Binding the HicB antitoxin with an antibody Fv

A surface that mixes hydrocarbon with charge sets a binder two chemical tasks: covering the nonpolar side chains, and finding partners for the polar groups it takes away from water. The antitoxin HicB from Rhodanobacteraceae presents such a surface, a helical stretch bearing leucine, valine, phenylalanine and glutamine beside acidic loops.

Target sequence: MSTHRCDRYTELGPYIAWLNKINDGEYTIVVQIADHLPECADLPFETEEQALLAADVFAHQLQQSVRGAAVGQAGL

Starting Fv: VH: EVQLVQSGAEVKKPGASVKVSCKASGYTFTSYIIHWVRQAPGQGLEWIGGILPSNGATVYRRKFQGRVTMTADTSTSTVYMELSSLRSEDTAVYYCAREEDSGAAGVWGQGTLVTVSS VL: DVQVTQSPSSLSASVGDRVTITCRSSQSSQSSIGKDYLSWYLHKPGKAPQLLIYEASNRESGVPDRFSGSGSGTDFTLTISSLQPEDFATYYCMQLSRFILTFGQGTKVEIK

Predicted complex (target, then binder):
């Protein structure tokens, strides 16, 4: 089992992917944006490439949510 | 106005494949995840998977892994879902839906009926 | 895997009735930023699902005041304060967790 930090970008900004290789053909990811707590994906992926592409999707979701929360003054 | 417009109904035989399109308009296509959801007759809503159009990244529900492929064409603002090795239980209405910043599915396509029959 | 269970699976009601539908998730819907990604939908045969409530309690634009959502964490409720003829439909809750959408099994609201 090994863990690598990958500094990545989506169109919404930078984020960190922590890629965990459990064995050949089994990878998991942890996604962290800005100062928020890391989010683990429970789903394993078969390849590093699949895991990092999924990380981009998770990061994009979180970045959208953070953007919504930062504007959090609803009704302006 | 934000809209998702899907391709028309399909009739397929078991073992064939189907490819459904979903054309987006009224927003920045690459900035929102598109999900595919289906409803078989007499059943509830079932999530199939989703795609991030900016780089084509996908996540599929495990039961569809290996049979479904989702793609995006940014030049036409269109996503596609292809389901292969069709079975009669794949008969359903297939929807595309846009994920909002709230995490809800706020904009839905009109649905595409796929009928798989002998 | 997240499981989302609605209750009841069906109910019969008359126009004017107060209707309550519950949604229970096996895992908290709260994200790392503190929002509950739980939403409610109305679905009629031949039509696309319609978003009613997002983030557990926020009414989507254009949705009538008689619809309200409440709850947090794992337990959520949709309330229709005075059922109207157009409200006979199937209702779904849906939880977004780590990209995955999980729908409840649905609650069919039928005319009595």
């Amino acid at each position: 089992m090994s863990t690598h930090r990958c500094d990545r970008y989506t169109e919404l900004g930078p984020y960190i992917a922590w890629l965990n290789k459990i064995n050949d053909g089994e990878y998991t990811i942890v996604v962290q944006i800005a100062d928020h707590l890391p989010e683990c994906a429970d789903l394993p992926f078969e390849t590093e490439e699949q895991a990092l592409l999924a990380a981009d999707v998770f990061a994009h979701q979180l970045q959208q949510s953070v953007r919504g929360a930062a504007v959090g003054q609803a009704g302006l | 106005e934000v809209q998702l417009v899907q391709s028309g109904a399909e009739v397929k035989k078991p073992g064939a494949s189907v490819k459904v399109s979903c054309k987006a308009s009224g927003y920045t296509f690459t900035s929102y995840i598109i999900h595919w959801v289906r409803q078989a007759p007499g059943q509830g809503l079932e999530w199939i998977g989703g795609i991030l159009p900016s780089n084509g990244a996908t996540v599929y529900r495990r039961k569809f892994q290996g049979r479904v492929t989702m793609t995006a064409d940014t030049s036409t603002s269109t996503v596609y879902m292809e389901l292969s090795s069709l079975r009669s239980e794949d008969t359903a209405v297939y929807y595309c839906a846009r994920e909002e910043d709230s995490g809800a599915a706020g904009v839905w396509g009109q649905g595409t009926l796929v009928t798989v029959s002998s | 895997d997240v499981q989302v269970t609605q209750s009841p699976s069906s109910l019969s009601a008359s126009v004017g009735d107060r209707v309550t539908i519950t949604c229970r998730s096996s895992q908290s819907s709260q994200s790392s930023i503190g929002k509950d990604y739980l939403s409610w939908y109305l679905h009629k045969p031949g039509k696309a699902p319609q978003l009613l409530i997002y983030e557990a309690s926020n009414r989507e634009s254009g949705v009538p005041d008689r619809f309200s959502g409440s709850g947090s964490g794992t337990d959520f409720t949709l309330t229709i304060s005075s059922l109207q003829p157009e409200d006979f439909a199937t209702y779904y809750c849906m939880q977004l967790s780590r990209f995955i959408l999980t729908f409840g099994q649905g609650t069919k609201v039928e005319i009595k």

Every structure and outcome here comes from computation, and no affinity has been measured. Residues are numbered sequentially along each chain. Each variant is built on, and compared with, the incumbent, the best design so far.

1. With heavy-chain Ser31→Asn + Leu52→Asp, the Fv is predicted to bind far less readily. In the incumbent, the Ser31 backbone hydrogen-bonds to target His60, and Leu52 rests against target Asp56, Val57 and His60. The variant cannot be placed reliably. A carboxylate beside target Asp56 is a plausible cause, although the two substitutions are not separated.

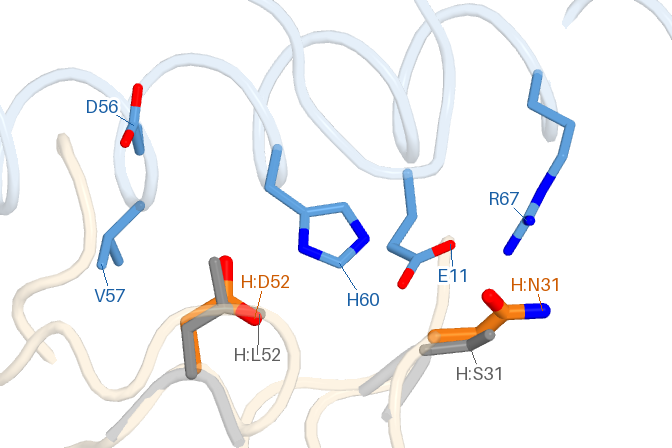
Heavy-chain Ser31→Asn + Leu52→Asp, with old side chains gray, new ones orange, and target residues including Asp56, Val57 and His60 blue. The close-ups each come from a single predicted structure, whose polar contacts are dashed; the text follows the consensus of the predictions, so the two can differ.

2. For heavy-chain Ala57→Val + Asp101→Leu, computed binding is much weaker than the incumbent's. Ala57 lies against target Leu53, while Asp101 hydrogen-bonds to target Gln64 and forms a salt bridge with target Arg67. No dependable complex emerges. Leucine's side chain can make neither polar interaction, which may contribute.

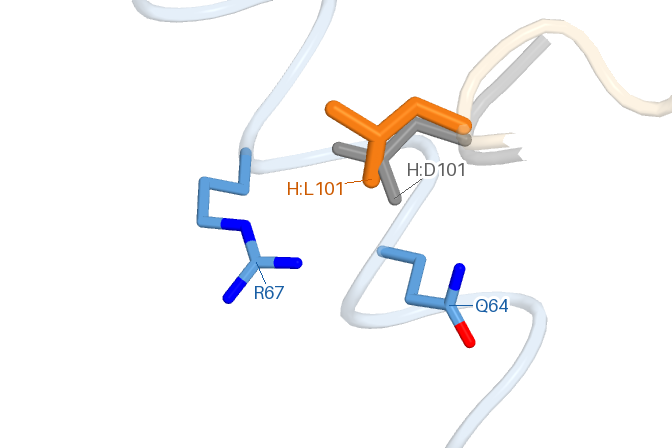
Heavy-chain Asp101→Leu, laid onto the earlier design's pose, with target Gln64 and Arg67.

3. After heavy-chain Glu100→Asp + light-chain Arg98→Lys, the Fv is expected to hold the target about as tightly as the incumbent does. Either acid only grazes target Gln64. Arg98 hydrogen-bonds to the backbone of target Cys40 and pairs with target Asp42, whereas lysine merely brushes them, so those bonds seem dispensable. Neither substitution is kept.

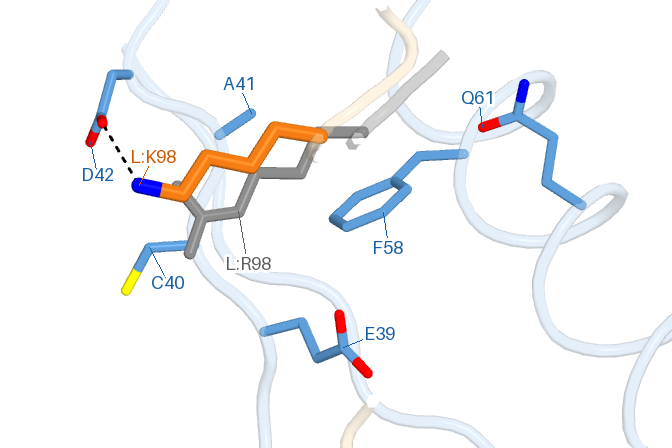
Light-chain Arg98→Lys with target Cys40, Asp42 and Phe58.

4. Heavy-chain Asp101→Leu + light-chain Ser32→Asp is predicted to be strongly affinity-lowering. The variant's placement is uncertain, but it again removes the acid that pairs with target Arg67. Ser32 hydrogen-bonds to target Glu39, so aspartate there could turn attraction into repulsion. Either substitution might be responsible.

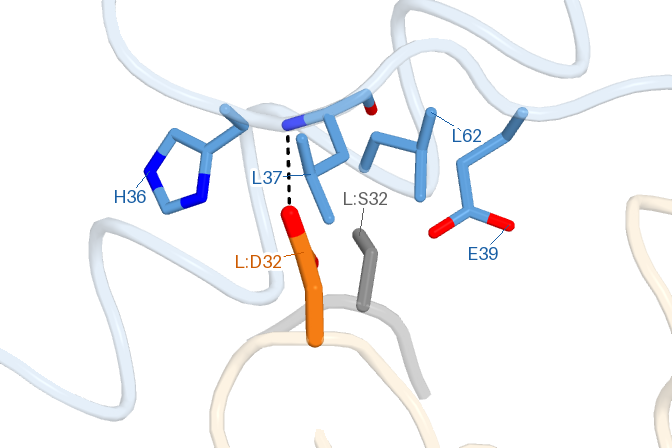
Light-chain Ser32→Asp with target His36, Leu37 and Glu39.

5. Carrying light-chain Ile33→Asp, the modelled Fv binds far less readily. The isoleucine nestles against target His36, Ser65 and Val66, and without it no convincing arrangement is found. In this background, the likely cost is putting a charge where hydrocarbon was packed.

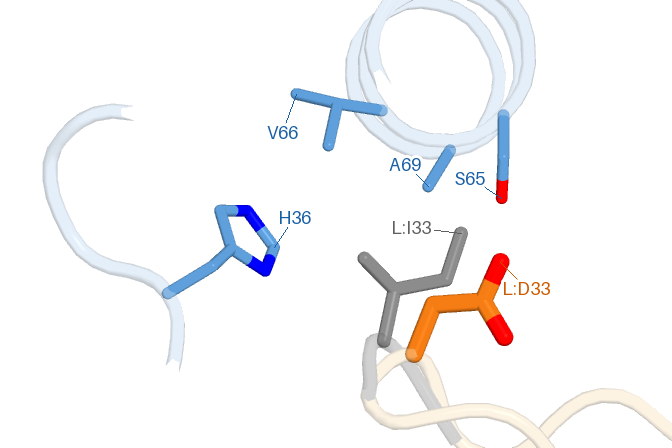
Light-chain Ile33→Asp with target His36, Ser65 and Val66.

6. For light-chain Arg98→Lys alone, predicted binding is on par with the incumbent's. Lysine still leans on target Cys40 but gives up the hydrogen bond there and the salt bridge to target Asp42, again suggesting that they add little. The starting design remains the incumbent.

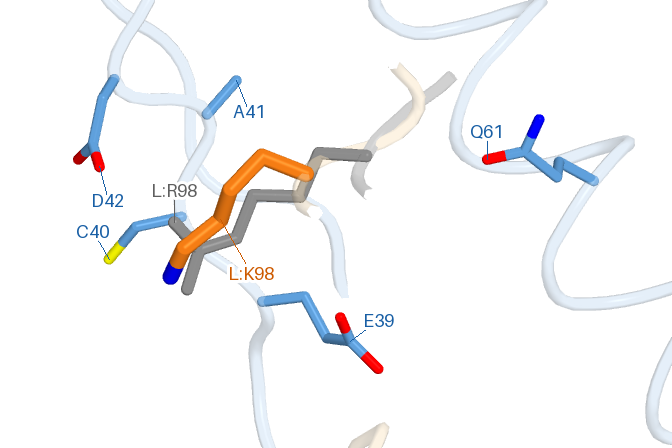
Light-chain Arg98→Lys with target Cys40, Ala41 and Asp42.

7. After heavy-chain Ala105→Leu, the Fv is predicted to hold on far more tightly. Neither residue makes lasting contact with the target. Elsewhere, heavy-chain Glu99 and the Glu100 backbone gain hydrogen bonds to target Gln64, and heavy-chain Arg62 meets target Pro44, while light-chain Leu96 and Phe99 lose contacts with target Gln61. Leucine may reshape or brace CDR-H3, though the contacts do not establish how. This variant becomes the incumbent.

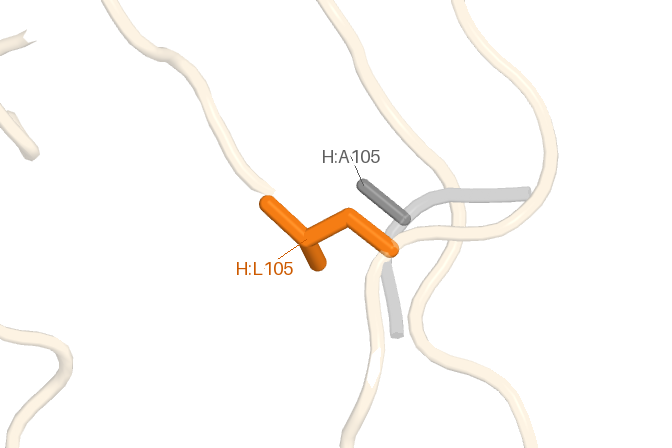
Heavy-chain Ala105→Leu, with no target residue close enough to draw.

8. Light-chain Tyr54→Thr is computed to be affinity-preserving. This framework position has no persistent target contact with either side chain, which probably explains why the ring is expendable. The incumbent stands.

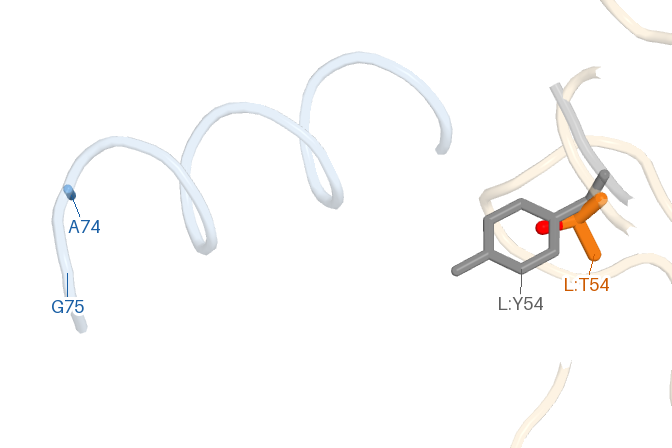
Light-chain Tyr54→Thr with target Ala74 and Gly75.

9. With heavy-chain Asp101→Tyr + light-chain Arg98→Trp, the Fv is expected to bind far less readily. The salt bridges to target Arg67 and Asp42 both disappear. Tyrosine finds no stable partner, while tryptophan reaches target Ile29, Val31, Cys40, Ala41 and Phe58. The Fv shifts, and heavy-chain Glu99 loses its bond to target Gln64. The new nonpolar contact apparently fails to offset these changes.

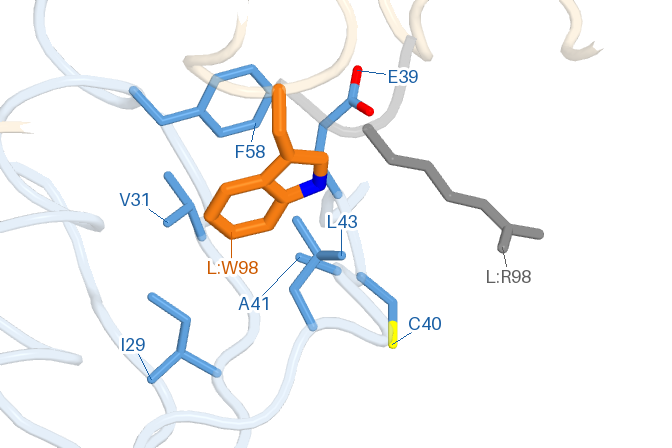
Light-chain Arg98→Trp with target Ile29, Val31 and Phe58.

10. For heavy-chain Glu100→Asp + light-chain Phe99→Pro, modelled binding is stronger than the incumbent's. Asp100 retains the backbone hydrogen bond to target Gln64. Phe99 spreads across target Glu39, Cys40, Ala41, Phe58 and Leu62; the compact proline sits on target Val57 and Phe58, and light-chain Arg98 now reaches that phenylalanine too. Some heavy-chain packing on this patch is lost. Proline may usefully stiffen CDR-L3, but it is not tested alone. Both substitutions are carried forward.

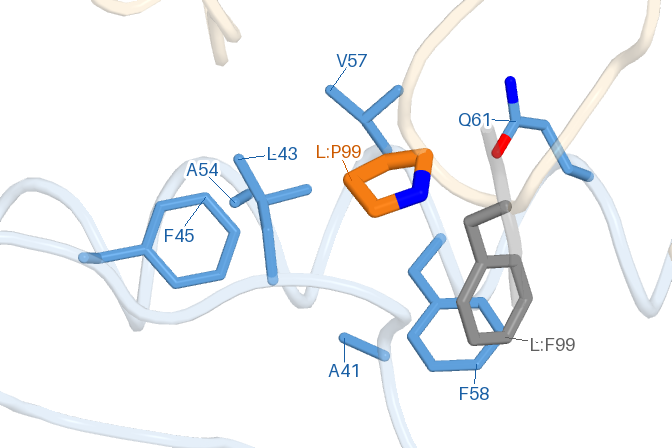
Light-chain Phe99→Pro with target Phe45, Val57 and Phe58.

11. After heavy-chain Thr58→Tyr, the predicted grip is about as tight as before. Threonine skims target Leu53, Ala54 and Val57, and tyrosine settles against Leu53. That added contact seems to be worth little, and threonine stays.

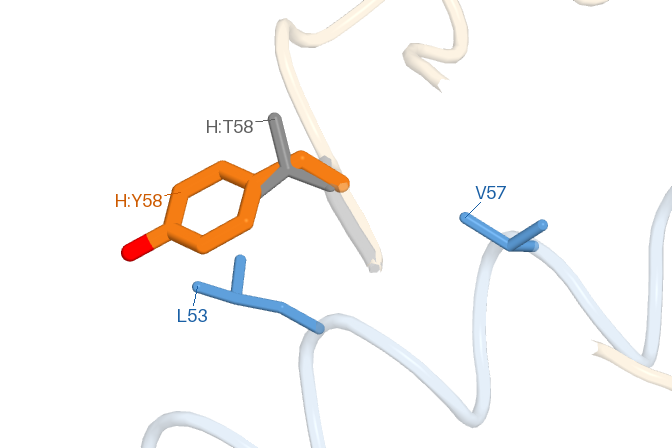
Heavy-chain Thr58→Tyr with target Leu53 and Val57.

12. Heavy-chain Ala57→Leu + Glu99→His is computed to lower affinity sharply. Leucine touches target Leu53 and Asp56, as alanine does. Glu99 hydrogen-bonds to target Gln61 and Gln64, whereas histidine lies against the first and bonds to the second only through its backbone. Heavy-chain Asn55 and Asp100 also lose hydrogen bonds, to target Asp56 and Gln64 respectively. Disruption of this polar network is a reasonable explanation, with either substitution possibly involved.

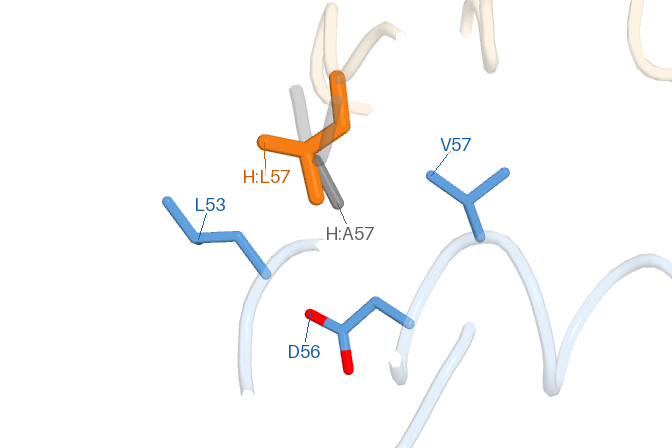
Heavy-chain Ala57→Leu with target Leu53, Asp56 and Val57.

13. Carrying light-chain Pro99→Thr, the Fv is predicted to bind less readily. Threonine still covers target Val57 and Phe58 and adds a backbone hydrogen bond to target Gln61. Other contacts appear too, but light-chain Ile100 leaves target Leu43 and heavy-chain Ala57 leaves target Asp56. Proline's constraint on the loop may matter more than extra hydrogen bonds.

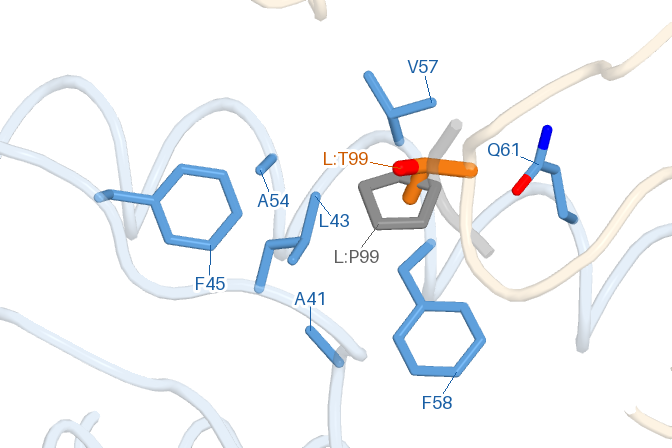
Light-chain Pro99→Thr with target Leu43, Val57, Phe58 and Gln61.

14. For heavy-chain Ser31→Arg + Ser54→His, computed binding is much weaker. Arginine gains a salt bridge to target Glu11, and histidine hydrogen-bonds to the same acid, which Ser54 only touches. However, Arg31 lies near target Arg67, formerly a partner of the Ser31 backbone, and heavy-chain Glu99 and Asp100 lose their bonds to target Gln64. Repulsion and these losses plausibly outweigh the gains.

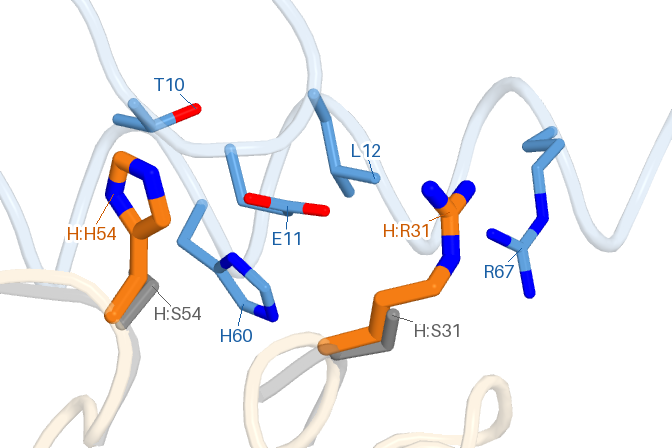
Heavy-chain Ser31→Arg + Ser54→His with target Glu11, His60 and Arg67.

15. After heavy-chain Leu52→His + light-chain Ser97→Gly, the modelled Fv holds on more loosely. Histidine trades leucine's packing against target Asp56 for hydrogen bonds to target Glu11 and His60. Light-chain position 97 makes only glancing contact either way. The cost could lie in lost nonpolar cover or in glycine's flexibility.

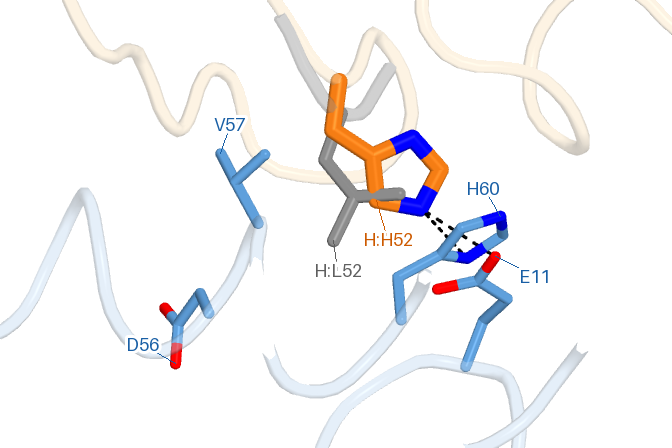
Heavy-chain Leu52→His with target Glu11, Asp56 and His60.

16. Heavy-chain Asp100→Ser is predicted to preserve affinity. Both residues bond to target Gln64 through the backbone, as glutamate does, which probably explains the tolerance at this position. Aspartate is retained.

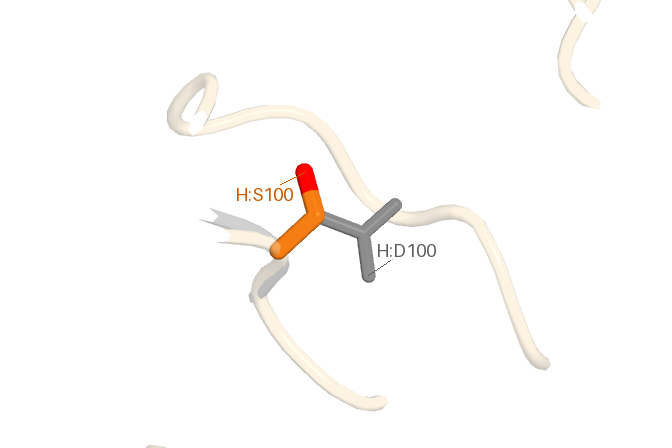
Heavy-chain Asp100→Ser, with no target residue near enough to draw.

17. With light-chain Ile33→Asp + Arg98→Tyr, the Fv is expected to bind more readily. Tyrosine takes over arginine's contacts with target Phe58, Gln61 and Leu62, a largely nonpolar patch that should suit an uncharged ring. Asp33 scarcely reaches target Ser65. Heavy-chain Tyr32 meets target Arg67, and new hydrogen bonds join heavy-chain Asp101 to the target Gly68 backbone and light-chain Ser31 to target Glu39. Unlike in variant 5, the isoleucine being replaced rests only on target Ser65, perhaps making its loss cheaper. Neither substitution can be credited alone, and both are kept.

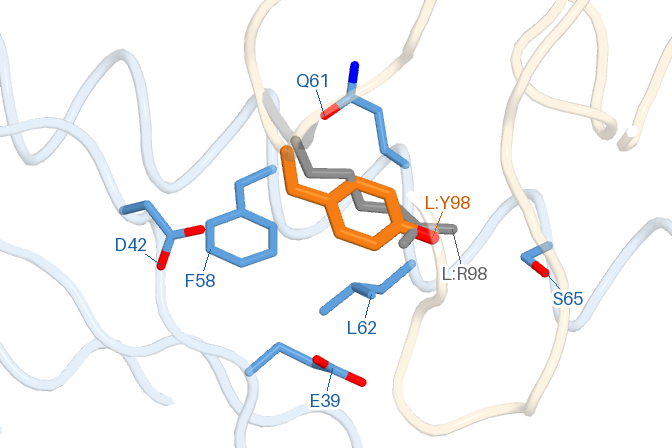
Light-chain Arg98→Tyr with target Phe58, Gln61 and Leu62.

Variant 17 is the best overall, with predicted binding far stronger than the start. It carries heavy-chain Glu100→Asp + Ala105→Leu and light-chain Ile33→Asp + Arg98→Tyr + Phe99→Pro.

Final Fv: VH: EVQLVQSGAEVKKPGASVKVSCKASGYTFTSYIIHWVRQAPGQGLEWIGGILPSNGATVYRRKFQGRVTMTADTSTSTVYMELSSLRSEDTAVYYCAREDDSGALGVWGQGTLVTVSS VL: DVQVTQSPSSLSASVGDRVTITCRSSQSSQSSDGKDYLSWYLHKPGKAPQLLIYEASNRESGVPDRFSGSGSGTDFTLTISSLQPEDFATYYCMQLSYPILTFGQGTKVEIK

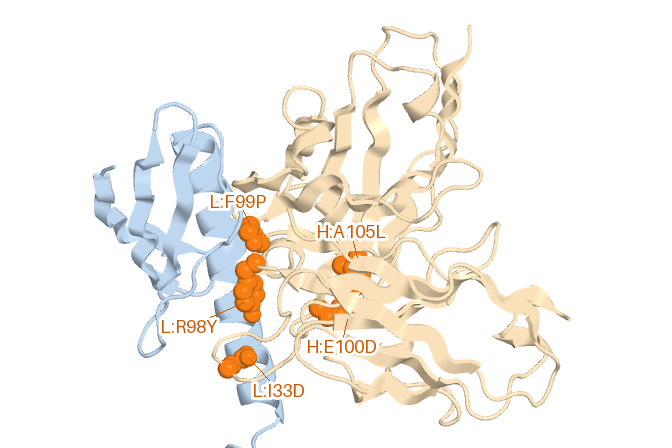
The final complex, with the target pale blue, the Fv pale orange, and side chains that differ from the start as orange spheres.

Against this target, the predictions favor nonpolar cover beside an intact polar network. Light-chain Tyr98, Pro99 and Ile100 cover target Leu43, Phe45, Val57, Phe58 and Leu62, with proline preferred to threonine at 99 and no positive charge required at 98. Heavy-chain Leu52, the small Ala57 and Val59 extend that cover along the helix. Acids are favored at heavy-chain 99, facing target Gln61 and Gln64, and at 101, facing target Arg67, while light-chain Ser31 and Ser32 give target Glu39 neutral hydrogen-bond partners. Heavy-chain 100 works through its backbone, and leucine is strongly favored over alanine at heavy-chain 105 despite lying outside the interface.

The predictions disfavor variants that replace either of those two acids, enlarge heavy-chain 57, make heavy-chain 52 polar, or bring like charges toward target Glu39, Asp56 or Arg67. These cautions come from paired substitutions, so each is provisional. Light-chain 33 depends on its surroundings: aspartate is disfavored there when the isoleucine it replaces is well packed.